Design review of a nanobody against a Sphingomonadales transcription elongation factor

This site on a Sphingomonadales transcription elongation factor posed a mixed chemical problem. It offered small hydrophobic side chains and glycine-flanked backbone, interspersed with acidic groups, so a binder had to cover nonpolar surface without stranding polar atoms. All structures and outcomes here were computed, and no experiment backs them.

Target sequence: MAGLAGINPEPATTAADVARGVCRLFAQQGLVAIPEVSLPNGRRTDLTAIDAKGRITIVEIKVSRADLHGDGKWPDYCDWCDRFYWALASGLDPAILETEGYRRETSGLIVADRYGAAVVREAASCNIAPARRKAELLRIGRLAMRRSMVAADPELAVGWNEG

Starting nanobody: DVQLVESGGGLVQPGGSLRLSCAASGRTFRLLTMGWFRQAPGKAREFVVAIFLRGTTKDAVSLEGRFTISRDNAKNTVYLQINSLRPEDTAVYYCASVFFLSEKRPIRPSLFDYWGQGTLVTVSS

Computed backbone of the complex, before any changes:
């Protein structure tokens, strides 16, 4: 019953809010990031970041209890990155993300709101193959450049089937 | 769920000091942002002080540094030290918590999900 004492509700923290807070944390750490990168395995990341040494970080965002109780069919992101993090919206209890079903031995955990984020658990290093990292960096770089071109000239999006 | 229980309130003379305690339930105490709020009769609940996951603190500027928060993760407890008590400090003091707030975020009661029942502090005039 706590939390009902005549206090106006805050708007729920959205995936965009979490992404904003995570990107602020990443900028402080010298990473740059883009949203919604498709992987060759058919999945799409919520955020993909790279650091100055070309190391790849993938982030998956959770903003509700329903997100946390999904079927858990997440692919092994460690095949596609150097580090993987779950990012959890402010207000949600992170205890479920400490379980083996969320790969706690390798995954990291970030908690965030629209103003910033904190690392609660550091990710273990994944062993992405060097050739795959090189290919992924090229693919990510080309995607980012394409998005920048379209932002400057939306007519360039005609005929492109990139998400 | 998180349950919070305040203690330590009472009657104090002006210029005195008082320490309030807030015991929190659960294994996730270290992941909580903890705060103290107060509510004087007829007034809105106002922010006093908060402590964040990494141990930094933020207080209401109007309170002139007289209120200090600390936490003991081993005891799942936060404390509020109140010094140089004034009659206008008379209020019910509430412990509150939420799983993560950024330190840069403006603090207000609506950001906190879990609340204690409060402990009354009365400063005699």
């Amino acid at each position: 019953m706590a939390g009902l004492a005549g206090i106006n509700p805050e708007p729920a923290t959205t995936a965009a809010d979490v992404a904003r807070g995570v990107c602020r944390l990443f900028a402080q750490q010298g990473l740059v990031a883009i949203p919604e990168v498709s992987l060759p395995n058919g999945r799409r990341t919520d955020l993909t970041a790279i650091d100055a040494k070309g190391r790849i970080t993938i982030v998956e965002i959770k903003v509700s209890r329903a997100d946390l109780h999904g079927d858990g069919k997440w692919p092994d992101y460690c095949d596609w990155c150097d580090r993987f993090y779950w990012a959890l919206a402010s207000g949600l209890d992170p205890a479920i993300l400490e379980t083996e079903g969320y790969r706690r031995e390798t995954s990291g955990l970030i908690v965030a709101d629209r103003y910033g984020a904190a690392v609660v658990r550091e990710a273990a290093s994944c062993n992405i193959a060097p050739a795959r990292r090189k290919a992924e960096l090229l693919r990510i770089g080309r995607l980012a450049m394409r998005r920048s071109m379209v932002a400057a000239d939306p007519e360039l999006a005609v005929g492109w089937n990139e998400g | 769920d998180v349950q919070l229980v305040e203690s330590g309130g009472g009657l104090v003379q002006p210029g005195g000091s008082l320490r309030l305690s807030c015991a929190a339930s659960g294994r996730t105490f270290r992941l909580l942002t903890m705060g103290w709020f107060r509510q004087a009769p007829g007034k809105a609940r106002e922010f006093v002080v908060a402590i964040f996951l990494r141990g930094t603190t933020k207080d209401a500027v109007s309170l002139e540094g007289r209120f200090t928060i600390s936490r003991d993760n081993a005891k799942n407890t936060v404390y509020l030290q109140i010094n140089s008590l004034r009659p206008e400090d008379t209020a019910v003091y509430y412990c509150a918590s939420v799983f993560f707030l950024s330190e840069k975020r403006p603090i207000r009661p609506s950001l906190f999900d879990y609340w204690g029942q409060g402990t009354l502090v009365t400063v005699s005039s």

Numbering runs sequentially along each chain, without an antibody scheme. Mutations always refer to the binder, whose starting design engaged the target mainly through CDR3, with help from CDR1 and the framework.

The first step was F99A/F100V in CDR3. Binder F99 had lain against target G91, L92, D93 and P94, with a backbone hydrogen bond to G91. Binder F100 had covered target V111, A112, D113, G116, A117 and A118, its backbone bonded to S90. The predicted verdict was a severely impaired binder. No reliable pose emerged, probably because so much buried surface was lost, though the two mutations could not be judged separately.

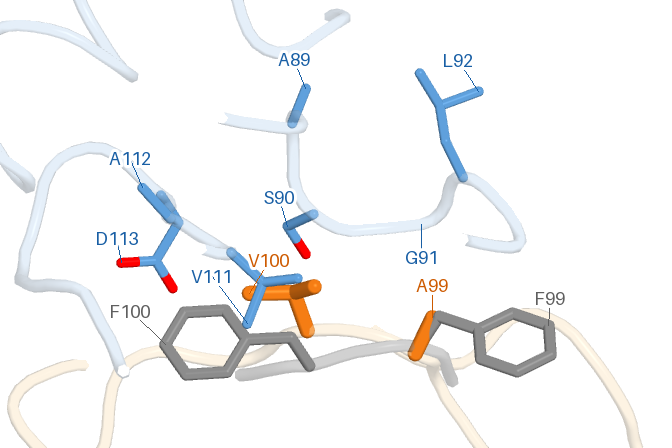
F99A/F100V laid onto the earlier pose near target S90, G91, L92 and V111, with old side chains gray, new ones orange and target residues blue. In every panel, a dashed line is a polar contact in that particular model; the text goes by what most predictions agree on, which may be fewer bonds.

The next step, F100M, changed only the ring covering the target strands around A112 and A117. Predicted affinity fell sharply. Methionine kept the backbone bond to target S90 but lay against target P94, V111 and V120, while binder S102 lost its hold on target D113 and Y115. A flexible hydrophobic chain apparently could not replace a flat ring in seating this loop.

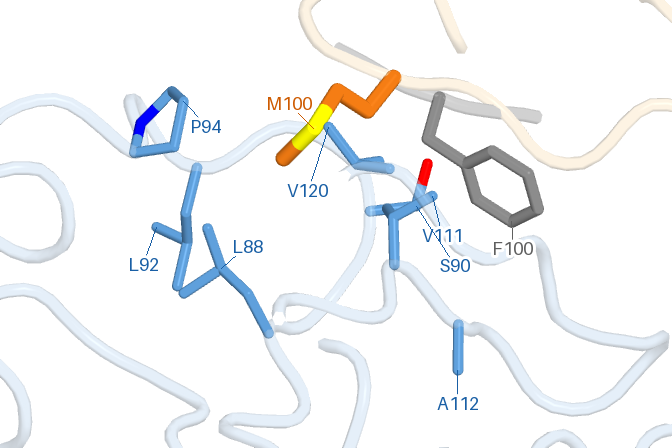
F100M with target S90, P94, V111, A112 and V120.

F99Y/Y114F altered the ring on target G91 through P94 and a CDR3 tyrosine with no consistent target contact. The variant ranked alongside the current lead, still the starting design, in predicted binding. Y99 reproduced the phenylalanine's contacts and binder F114 gained none, suggesting that neither hydroxyl mattered much.

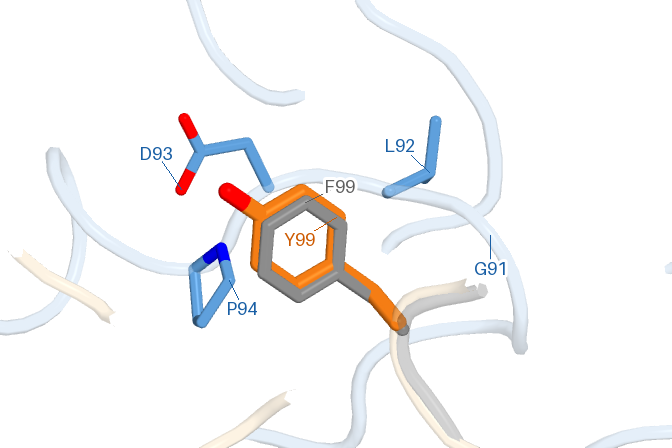
F99Y with target G91, L92, D93 and P94.

L111V shortened a CDR3 side chain that rested on target E10. This binder outperformed the current lead in the predictions and replaced it. Valine still touched E10, binder S102 gained a hydrogen bond to the backbone of target Y115, and binder F100 lost contact with target D113. The smaller residue may have let the loop settle differently, but its own contact did not explain the gain.

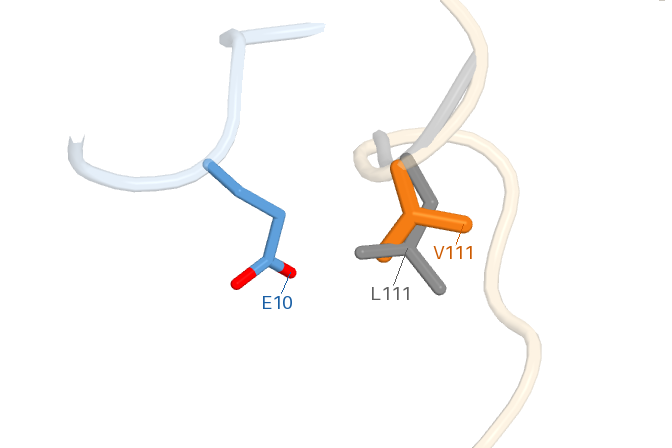
L111V with target E10.

L101Y/R105K came next. Binder L101 had only grazed target S90 and D113, whereas binder R105 had formed a salt bridge with D113, bonded to S90 and leaned on Y115. The pair was predicted to hinder binding severely. No dependable pose was found. Tyrosine may have crowded the loop, or lysine may have lacked arginine's reach and hydrogen-bonding geometry.

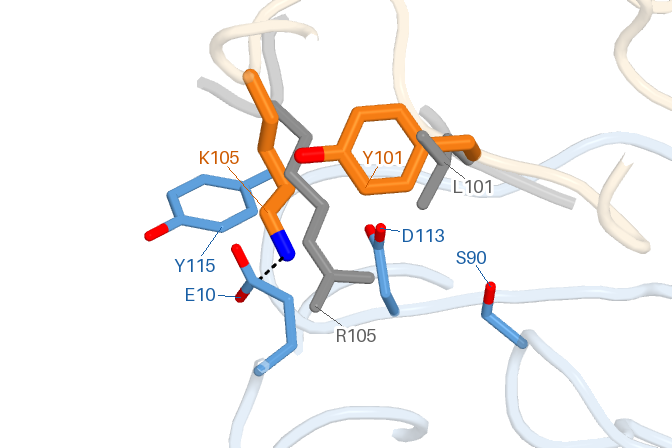
L101Y/R105K with target E10, S90, D113 and Y115.

F99Y/K104L combined a change to the ring on target G91 through P94 with replacement of a CDR3 lysine that brushed target Y115. With it, the target was expected to be held about as tightly as before. Y99 kept the same contacts, leucine merely skimmed target R24 and Y115, and binder T28 gained a hydrogen bond to target D93. Position 104 seemed too peripheral to reward hydrophobicity.

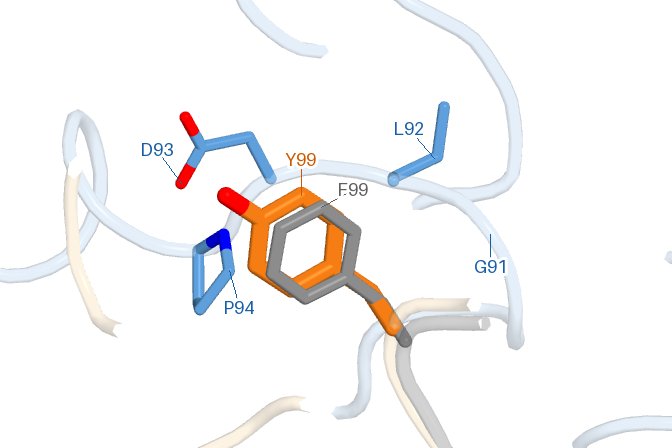
F99Y with target G91, L92, D93 and P94.

F99Y was then made alone, at the same position against target G91 through P94. The computed verdict was an equivalent binder, so phenylalanine stayed. The ring's contacts were preserved, and the bond from binder T28 to target D93 reappeared without evident benefit. Either aromatic residue appeared to suit this surface.

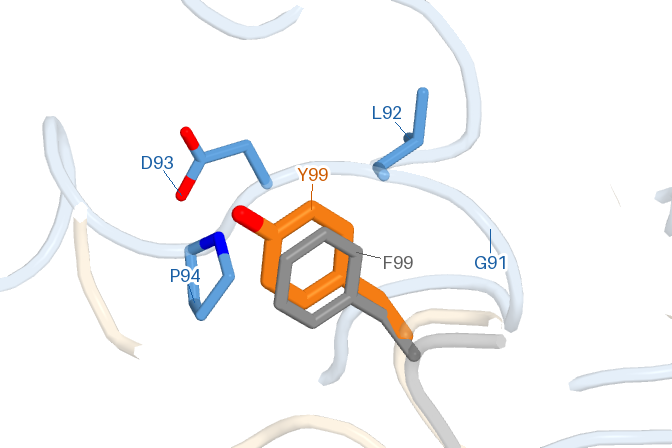
F99Y alone, with target G91, L92, D93 and P94.

L31F enlarged the CDR1 residue lying on target P94 and V120. Predicted affinity went up, and the current lead now carried L31F/L111V. The ring kept both contacts and reached target E98, plausibly covering more of this helix-and-strand patch. Binder S102 also exchanged its bond to the target Y115 backbone for another to target D113, and binder W115 left target L4.

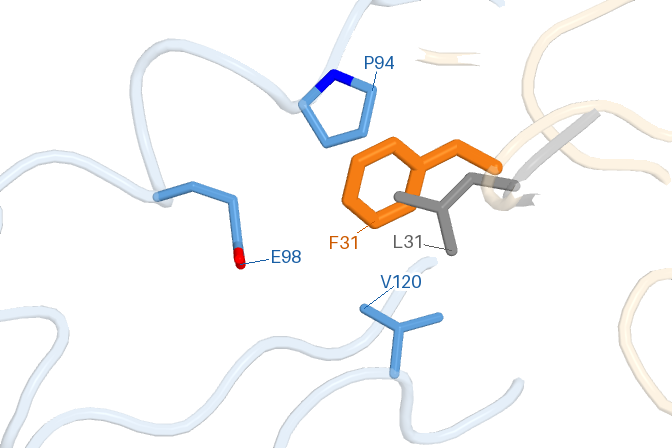
L31F with target P94, E98 and V120.

S102N replaced the CDR3 serine that bonded to target D113 through both backbone and side chain and touched target Y115 and G116. The variant ranked far below the current lead in predicted binding. Asparagine retained only the Y115 contact, and binder F100 slipped off target A118. The larger side chain probably could not fit where serine's short hydroxyl had reached the aspartate.

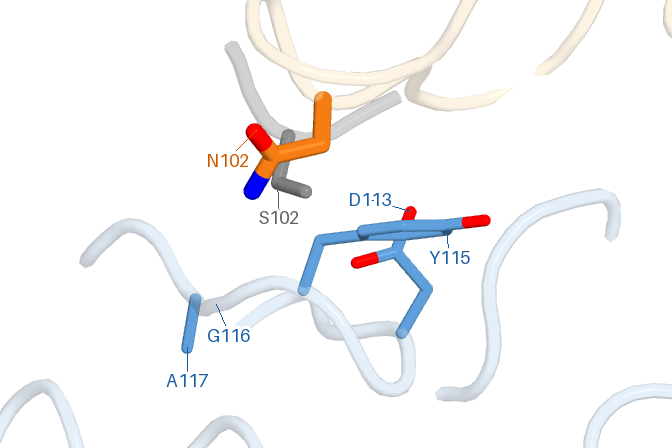
S102N with target D113, Y115, G116 and A117.

K104G removed the side chain that brushed target Y115. In the predictions this binder performed like the current lead and was not kept. Glycine remained at the fringe of Y115, while binder framework residues R45 and W115 picked up target G3 and L4, respectively. As with leucine earlier, the result suggested that the lysine contributed little.

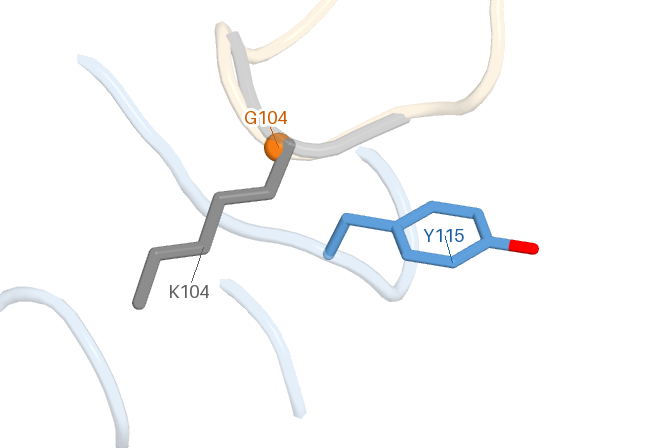
K104G with target Y115.

R105F replaced an arginine that by now formed salt bridges with target E10 and D113, bonded to S90 and lay on Y115. The mutation was predicted to be roughly binding-neutral, and arginine stayed. Phenylalanine rested on target D113 and Y115. Binder F100 traded its bond to target S90 for a packing contact, and binder S102 left Y115. Aromatic packing may have offset the lost polar interactions, so positive charge here looked dispensable.

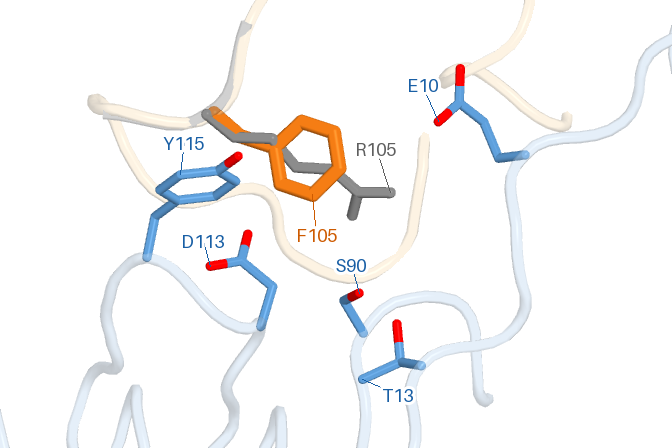
R105F with target E10, S90, D113 and Y115.

F31A/S102V changed both the ring on target P94, E98 and V120 and the serine bonded to target D113. With these mutations, the target was expected to be held far more weakly. The pose shifted, and A31 scarcely reached P94. V102 lay against target V111, A112, D113, G116 and A117 without the hydrogen bonds, while binder F100 moved from the target's alanines toward P94 and V120. Either mutation could have driven this rearrangement.

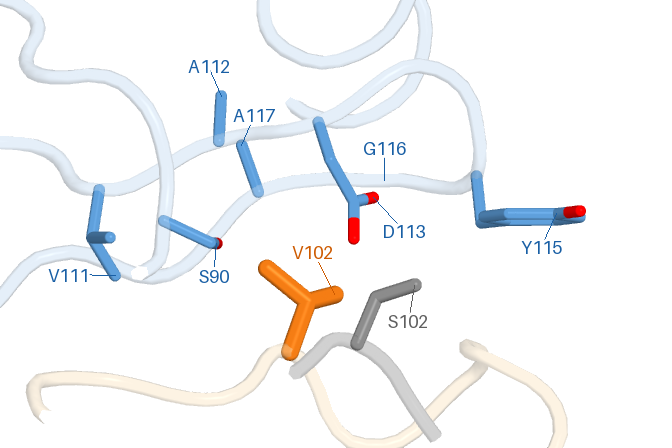
S102V with target V111, A112, D113, G116 and A117.

V98I/L101A altered two CDR3 residues that had only skirted target G91 and D113, respectively. The predicted verdict was an improved binder, and both mutations joined the current lead. Binder I98 now packed against G91, while A101 remained marginal. Binder S102 lost contact with target Y115, and binder V111 drew back from target E10. Better filling beside the glycine or less crowding at 101 might have helped, but neither was isolated.

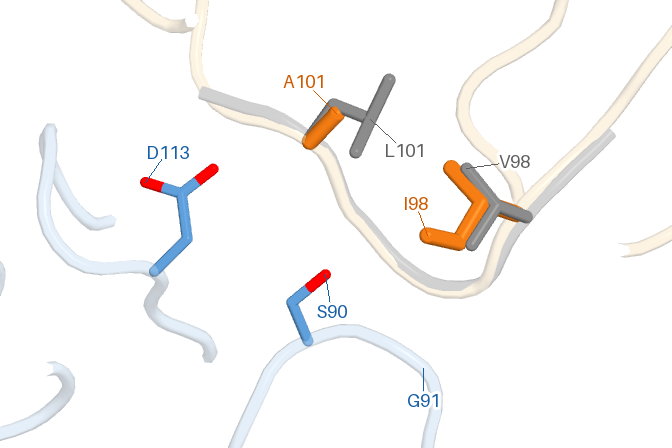
V98I/L101A with target S90, G91 and D113.

F31Y/S102R added a hydroxyl to the ring on target P94, E98 and V120 and replaced the serine that bonded to target D113 and touched G116. Predicted affinity dropped steeply. No credible pose remained to inspect. Although arginine's charge complements aspartate, its bulk was a plausible problem, consistent with the asparagine and valine variants. The tyrosine's share was unknown.

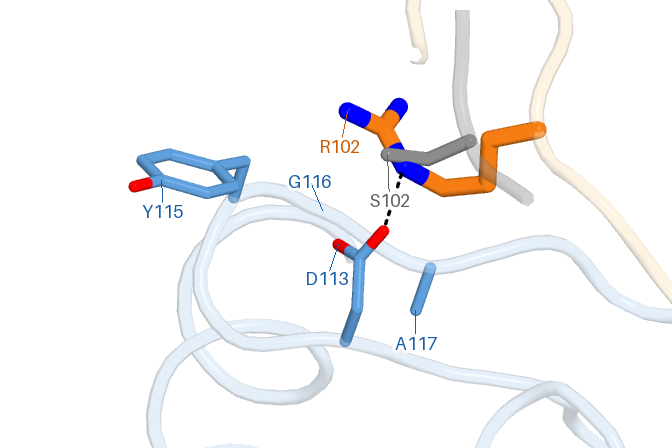
S102R with target D113, Y115, G116 and A117.

I98M/V111F changed the isoleucine against target G91 and the binder valine at the edge of target E10. The variant ranked far below the current lead in predicted binding. Methionine lost G91 and only grazed target S90. Binder F111 packed on E10, binder R105 lost its salt bridge to that glutamate, and binder S102 regained target Y115. Lost packing or crowding near E10 could have been responsible, though R105F had suggested that the salt bridge alone was expendable.

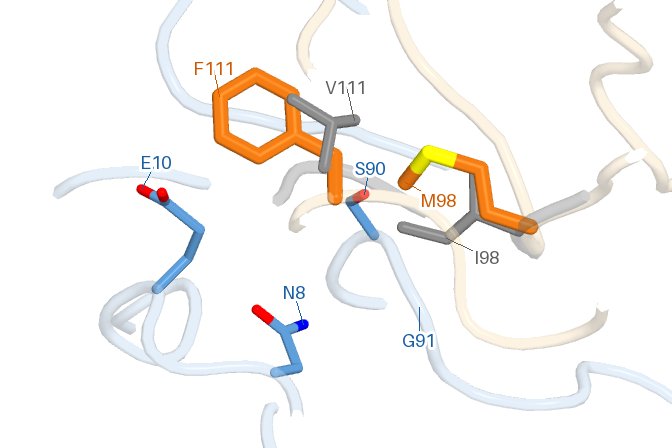
I98M/V111F with target N8, E10, S90 and G91.

The best design overall carried L31F/V98I/L101A/L111V. Its modelled interface was confident, and its predicted binding was far better than that of the starting nanobody.

Final nanobody: DVQLVESGGGLVQPGGSLRLSCAASGRTFRFLTMGWFRQAPGKAREFVVAIFLRGTTKDAVSLEGRFTISRDNAKNTVYLQINSLRPEDTAVYYCASIFFASEKRPIRPSVFDYWGQGTLVTVSS

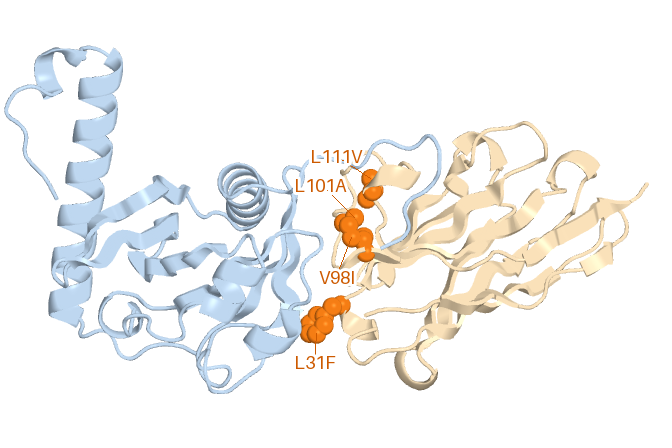
The final complex, with the target pale blue, the binder pale orange and side chains that differ from the start as orange spheres.

For this target, the predictions favored an aromatic core in the binder: F100 over the target's V111 to A118 strands, phenylalanine or tyrosine at 99 along target G91 through P94, and F31 on target P94, E98 and V120. Backbone bonds to target S90 and G91 accompanied that core, and a small serine at binder 102 paired with target D113. Valine was preferred to leucine at binder 111, and I98 with A101 was favored as a pair.

Binder 104 tolerated leucine or glycine, and 105 accepted arginine or phenylalanine. The final model also paired binder R30 with target E98 and binder R108 and S110 with target E10, but those residues were never varied. The predictions argued most directly against giving up the ring at binder 100 or enlarging serine 102. They also disfavored shrinking binder 31 or 99 and adding bulk at binder 101 or 111, although that evidence came only from paired mutations.